Mutational analysis of a minibinder against a DinB-like protein

The target was a DinB-like domain-containing protein from Bacteroidota.

Target sequence: MTLLKWFDRNFTFGLPNAMLPFYLERLAGTSTRMRAKLDGIDDSILSEKYNGKWSVKQHIGHLAEVDQVASKRIVEMVSGKPELSPAVFEPKDYSTWALQEVLDHFDRIRKENLSHYEKLTEEQLQMASLHPRLKVMMTPVDLAFFDAEHDDHHLVAINEIVKALLKEKATS

Starting binder sequence: GLPSREAVAAMTDEERERDAARLLRQARRDAERRGLTNSELADPLTEIVKLFAEFSPDIEHPVI

Structure prediction before any mutation:
């Protein structure tokens, strides 16, 4: 099955503020879904690159790094910055981290990100800034939706890796 | 300048990740020197990412 590339998706922003609790529920649930998917899988397998691509641990770590940018972008929006900072990351290995360390790292960063949304007033929810790559205005609700969709994108990739690696072990 | 599409196609995934990261750092330094806006910086970042992500899709994620 060929997965749709992230930036090949067409996103429609301008979402209602009343949708925010639904997107926050998804964001809060990502850790639970990842932990359930990975329960009982050998830690060393999760450090392995899959066909030369990112490992499971790299995908999880990436979600934490994106959340740091998302939290910064919330602050930028409510400060009235016209254009959001680009998200540019250095590749990080995570292969020497235990799975629990990567998951706890993600949980800490996600909890901080969620707290930024919880603090927003109705006036702040109306603020919008230009996404520098997509060239569209985004509000905090649009960002929450975008990040919830991004979580799912990487969870799909993690599912594919886990299925492939478990098949390899079963056929040995 | 950017490497040709053919040169990038011949790289390993690890080489593409390394070279893309280097070029992204260079674009950010150049943008700081020139005083580019975030929207102006995003264009060369996007160009770099699209070139490499054709062959190593995970590279696209560092520029969101």
């Amino acid at each position: 099955m060929t997965l749709l590339k992230w930036f090949d998706r067409n996103f429609t922003f301008g979402l209602p503020n009343a949708m925010l609790p639904f997107y926050l529920e998804r964001l809060a649930g990502t850790s639970t879904r990842m932990r359930a998917k990975l329960d009982g899988i050998d830690d060393s397998i999760l450090s392995e690159k899959y066909n030369g691509k990112w490992s499971v641990k790299q995908h999880i770590g990436h979600l934490a790094e994106v959340d740091q940018v998302a939290s910064k972008r919330i602050v930028e929006m409510v400060s009235g910055k016209p254009e959001l900072s680009p998200a540019v990351f250095e590749p990080k290995d995570y292969s020497t981290w235990a799975l629990q360390e990567v998951l706890d790292h993600f949980d800490r960063i996600r909890k901080e990100n969620l707290s930024h949304y919880e603090k927003l007033t109705e006036e702040q929810l109306q603020m919008a800034s230009l996404h520098p790559r997509l060239k569209v205005m985004m509000t905090p609700v649009d960002l929450a939706f975008f990040d919830a969709e991004h979580d799912d994108h990487h969870l799909v990739a993690i599912n594919e890796i886990v299925k492939a690696l478990l098949k390899e072990k079963a056929t040995s | 300048g950017l490497p040709s599409r053919e040169a990038v196609a011949a790289m390993t995934d690890e080489e593409r990740e390394r070279d893309a990261a280097r070029l992204l750092r260079q674009a950010r330094r150049d943008a700081e020197r020139r005083g580019l806006t975030n929207s102006e910086l995003a264009d060369p970042l996007t160009e770099i990412v699209k070139l490499f992500a054709e062959f190593s899709p995970d590279i696209e994620h560092p520029v969101i």

All structures and binding changes described here were computed predictions rather than measurements.

Trial 1. According to the prediction, Arg28→Gln made the binder better at holding the target, and this variant became the reference. Both side chains lay against target Val88 from the binder's second helix. A neutral amide may suit that nonpolar neighbour better than a charged group does.

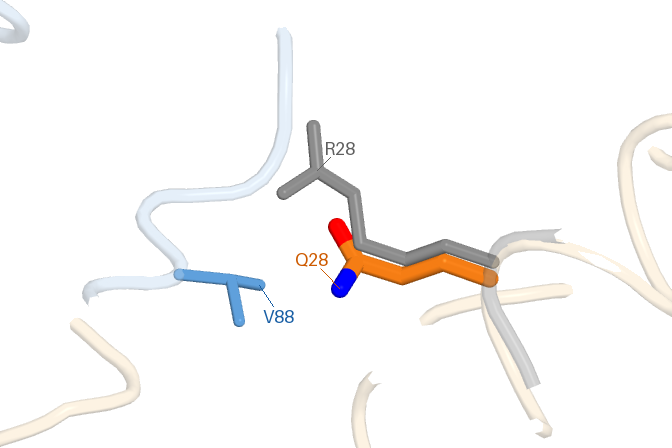
Arg28→Gln beside target Val88, with the old side chain in gray, the new one in orange and the target residue in blue. The close-ups each come from a single predicted structure, whose polar contacts are dashed; some don't hold up in repeat predictions, and the text doesn't count them.

Trial 2. Following His61→Tyr, the binder was expected to bind far less tightly than the reference. The histidine, in the fourth helix, had nestled among target Trp54, His62 and His154. The variant could not be placed reliably on the target, so its contacts offered no explanation.

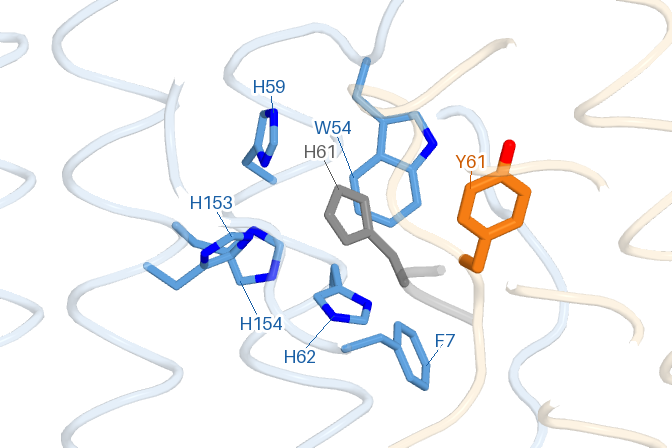
His61→Tyr with target Trp54, His62 and His154.

Trial 3. The mutation Glu40→Asp, in the third helix, impaired predicted binding. Glutamate had only grazed target Lys135, and aspartate made no lasting contact. The longer acid may have brought its charge nearer the lysine.

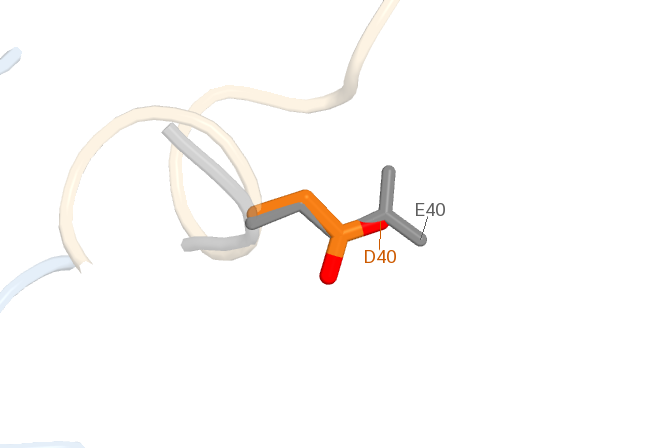
Glu40→Asp, with no target residue near enough to be drawn.

Trial 4. In the prediction, Glu60→Ile weakened the binder's hold. This fourth-helix glutamate had rested against target Lys5, Trp6 and Phe7 and hydrogen-bonded to the backbone of the latter two. Isoleucine kept no stable contact, plausibly because its side chain cannot form such bonds.

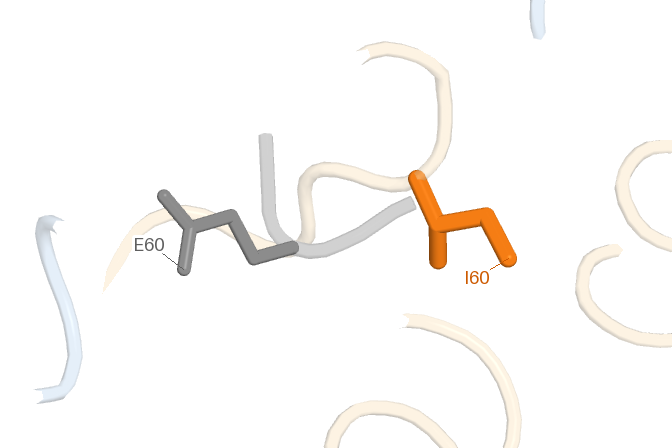
Glu60→Ile, with the old binder laid onto the new pose.

Trial 5. With Pro62→Phe, the binder was expected to bind more tightly, and the mutation was carried forward. This fourth-helix position retained its backbone hydrogen bond with target Phe89, while the new ring reached target Trp54 and Pro91. The added nonpolar packing probably accounted for the gain.

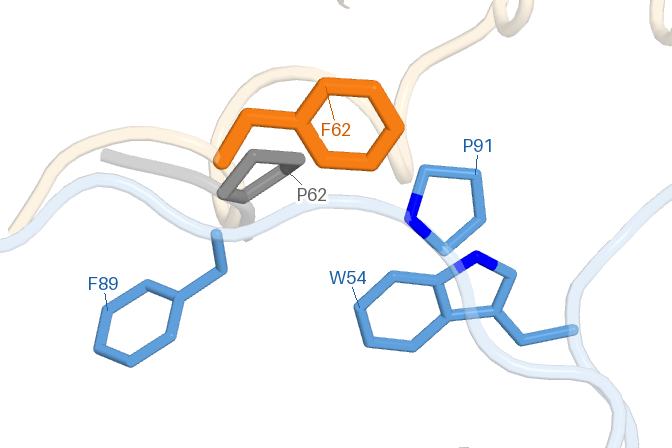
Pro62→Phe with target Trp54, Phe89 and Pro91.

Trial 6. The third-helix mutation Val49→Ile had no net effect on computed binding and was not kept. Either residue merely brushed target Arg133, so the extra carbon apparently found little to engage.

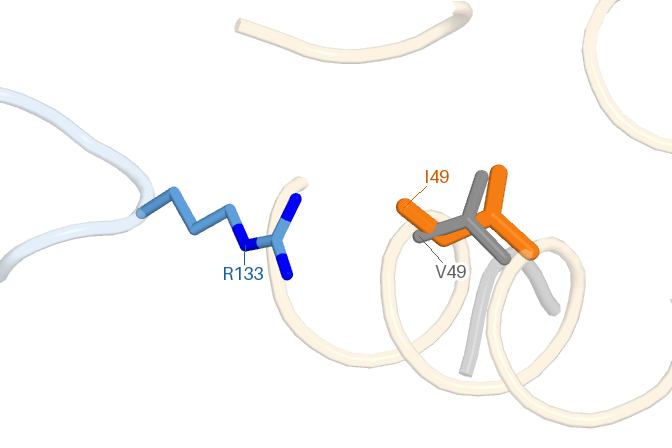
Val49→Ile near target Arg133.

Trial 7. As modelled, Asp58→Tyr made the binder worse at holding the target. The fourth-helix aspartate had touched target Lys53 and Trp54 and hydrogen-bonded to the tryptophan's backbone. Tyrosine preserved only the packing against Trp54, and binder Glu17 also lost its hydrogen bond to that residue. A ring seemed a poor substitute for these polar links.

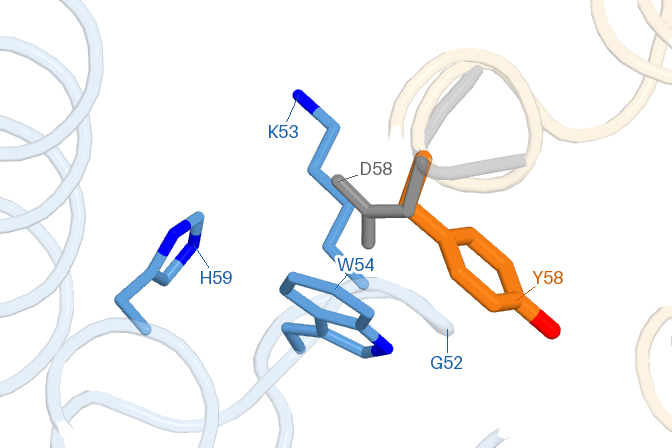
Asp58→Tyr with target Gly52, Lys53, Trp54 and His59.

Trial 8. After Ser39→Thr, predicted binding was about as tight as in the reference, which kept serine. The backbone at this third-helix position had hydrogen-bonded to target Glu83 and Lys135. Threonine added a side-chain bond to Glu83 but only leaned on Lys135, perhaps an even exchange.

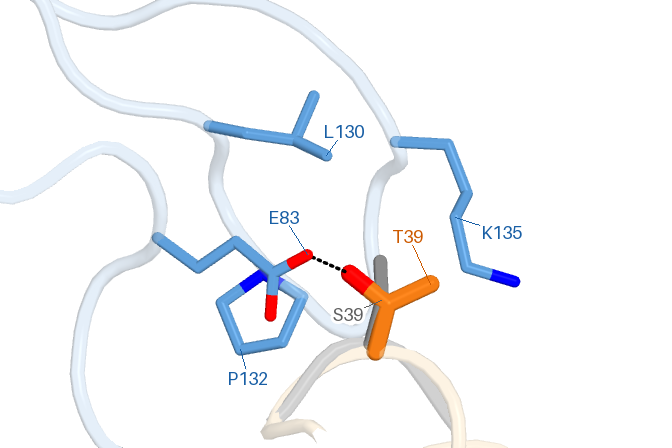
Ser39→Thr with target Glu83 and Lys135.

Trial 9. Arg18→Ala and His61→Tyr together enhanced predicted binding, and both entered the reference. Position 18, in the second helix, had no persistent target contact before or after. Tyr61 retained the histidine's contacts with target Trp54, His62 and His154 and added Trp6. The contrast with trial 2 could reflect Ala18, the neighbouring Phe62 acquired since, or both, so neither new mutation could be credited alone.

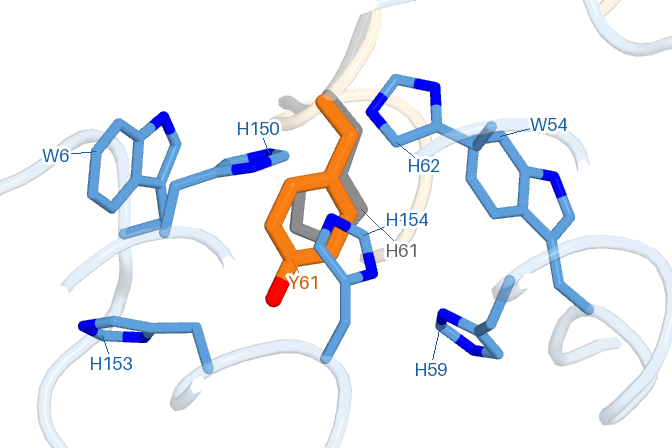
His61→Tyr with target Trp6, Trp54, His62 and His154.

Trial 10. According to the prediction, Ala21→Val with Ile64→Leu left the binder's hold about the same, and neither was retained. Position 21, in the second helix, stayed against target Glu90. At the binder's C-terminus, leucine gave up target Trp6 and Phe146 but still met Val66, Phe89 and His150. Its preserved backbone bonds to target Arg73 and Ala87 may have helped it tolerate the change in shape.

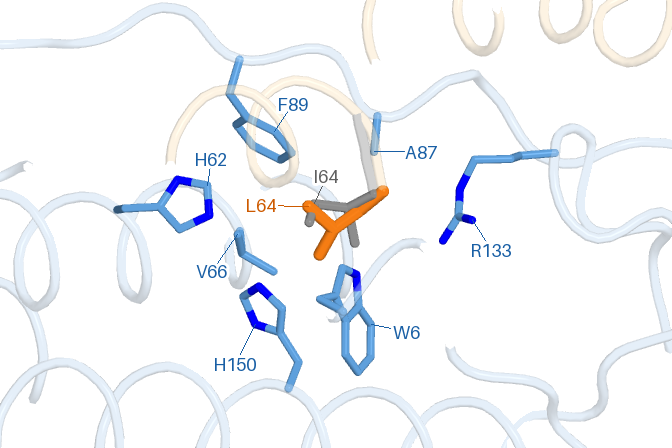
Ile64→Leu with target Trp6, Val66, Ala87, Phe89 and His150.

Trial 11. Following Gln28→Met, the binder was expected to bind about as tightly as the reference, so glutamine stayed. Methionine likewise rested on target Val88, consistent with the idea that removing arginine mattered more than supplying an amide.

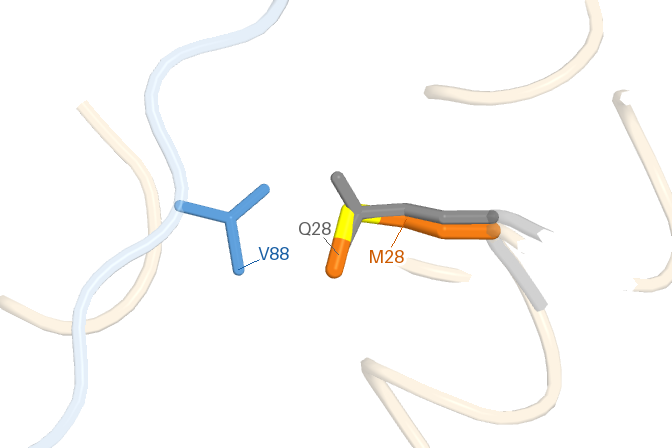
Gln28→Met beside target Val88.

Trial 12. The pair Asp13→Met and Asp58→Phe severely impaired computed binding. Position 13, in the second helix, remained against target Gly52. Phe58 contacted target Lys53, Trp54 and His59, but the hydrogen bonds from binder positions 58 and 17 to Trp54 disappeared. This echoed trial 7, although the share of each mutation was unresolved.

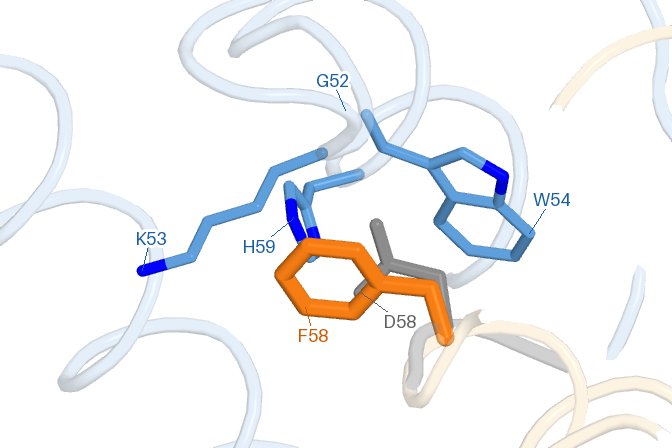
Asp58→Phe with target Gly52, Lys53, Trp54 and His59.

Trial 13. As modelled, Thr46→Met made the binder neither better nor worse at holding the target, and it was set aside. The longer third-helix side chain kept target Phe7 and also reached Arg133, an extra contact that brought no evident benefit.

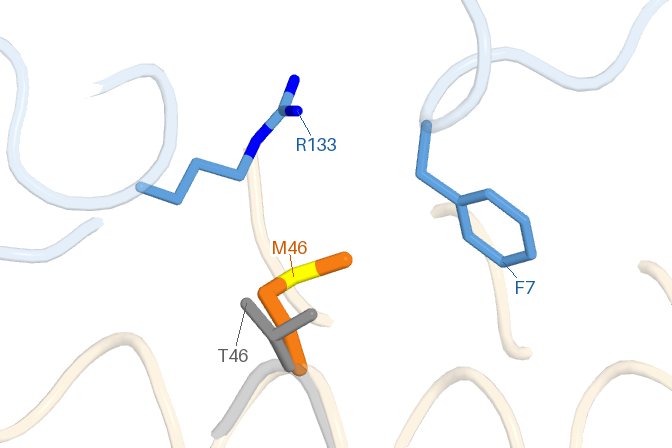
Thr46→Met with target Phe7 and Arg133.

Trial 14. With Leu24→Phe, the binder was predicted to bind less tightly. Both residues met target Val88 from the second helix, but binder Ile64 lost contact with target His150. The bulkier ring may have shifted the seating of the binder.

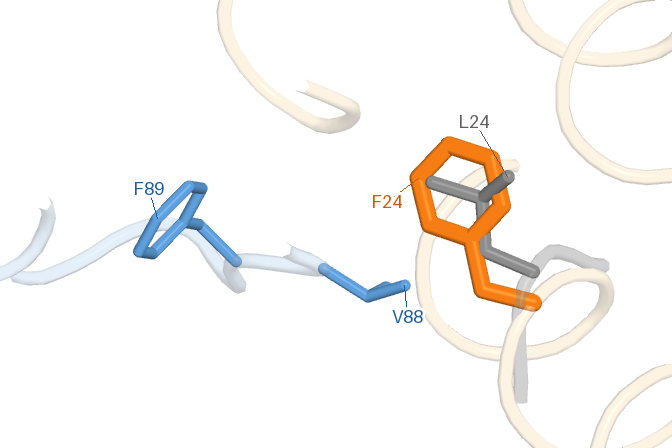
Leu24→Phe with target Val88 and Phe89.

Trial 15. The mutation Ala42→Gly produced no net change in predicted binding and was not adopted. The third-helix alanine had sat against target Pro132 and Arg133, whereas glycine only skimmed Pro132 and Lys135. New contacts from binder Asn38 to target Glu83 and from binder Leu45 to target Val88 may have compensated.

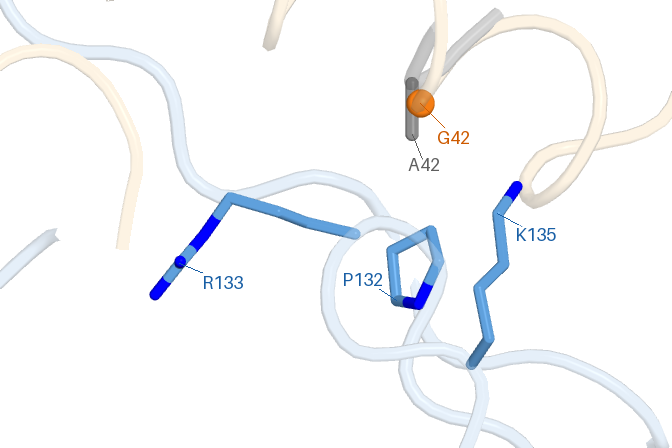
Ala42→Gly with target Pro132, Arg133 and Lys135.

Trial 16. In the prediction, Ser39→Tyr with Ala42→Val greatly weakened the binder's hold. Tyrosine kept the backbone bonds and lay against target Leu130 and Lys135, but lacked the side-chain bond to Glu83 that serine made in this reference. Valine preserved alanine's contacts, while binder Leu41 parted from target Pro86. Two larger residues may have crowded this patch, though neither was tested alone.

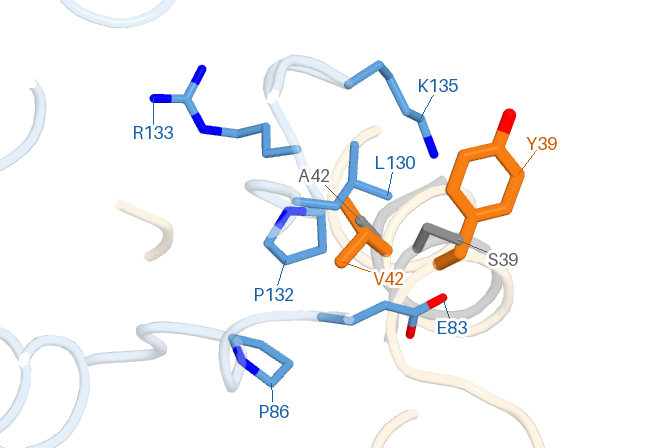
Ser39→Tyr and Ala42→Val with target Glu83, Leu130, Pro132, Arg133 and Lys135.

Trial 17. Following Asn38→Ser and Asp58→Phe, binding was expected to be weaker than in the reference. In the third helix, serine maintained hydrogen bonds to target Glu83 and Leu84 but no longer reached Pro86. Binder positions 58 and 17 again lost their hydrogen bonds to target Trp54, a likely contributor that could not be separated from the serine's effect.

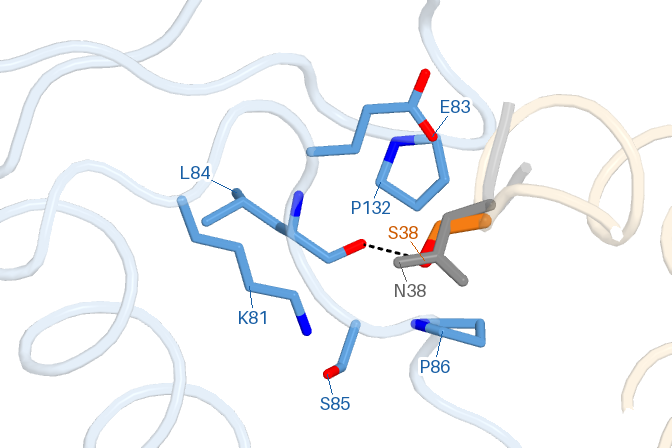
Asn38→Ser with target Glu83, Leu84, Pro86 and Pro132.

The best design was that of trial 9, carrying Arg18→Ala, Arg28→Gln, His61→Tyr and Pro62→Phe. It was predicted to bind far better than the starting binder, and its interface was modelled with confidence.

Final binder sequence: GLPSREAVAAMTDEEREADAARLLRQAQRDAERRGLTNSELADPLTEIVKLFAEFSPDIEYFVI

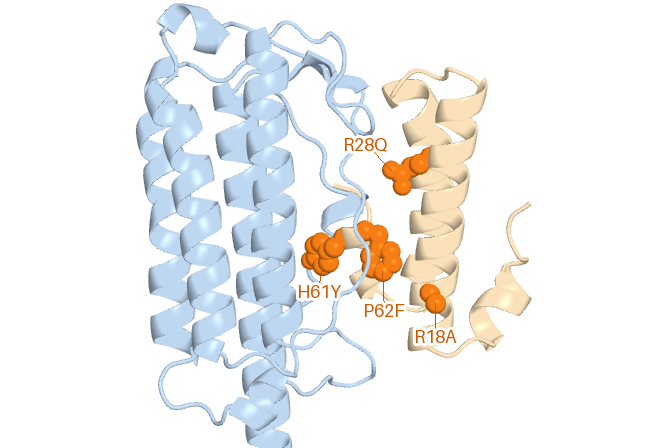
The final complex, with the target in pale blue, the binder in pale orange and the mutated side chains as orange spheres.

The predictions favoured a binder whose C-terminal segment combined polar anchors with nonpolar packing. Asp58 and Glu60 supplied acidic side chains that hydrogen-bonded to the target backbone, at Trp54 and at Trp6 and Phe7 respectively. An aromatic ring at position 62 covered target Trp54 and Pro91, and either isoleucine or leucine served at 64. Tyrosine at 61 was favoured only in the design that also carried Ala18 and Phe62.

Elsewhere, the predictions preferred leucine at binder position 24 and an uncharged residue at 28, both facing target Val88. They also supported retaining Asn38 and Glu40, with small residues at 39 and 42, while larger side chains at 46 and 49 offered no advantage. The changes to avoid were an aromatic residue at 58 or 24, a nonpolar replacement for Glu60, a shorter acid at 40, and added bulk at 39 and 42 together.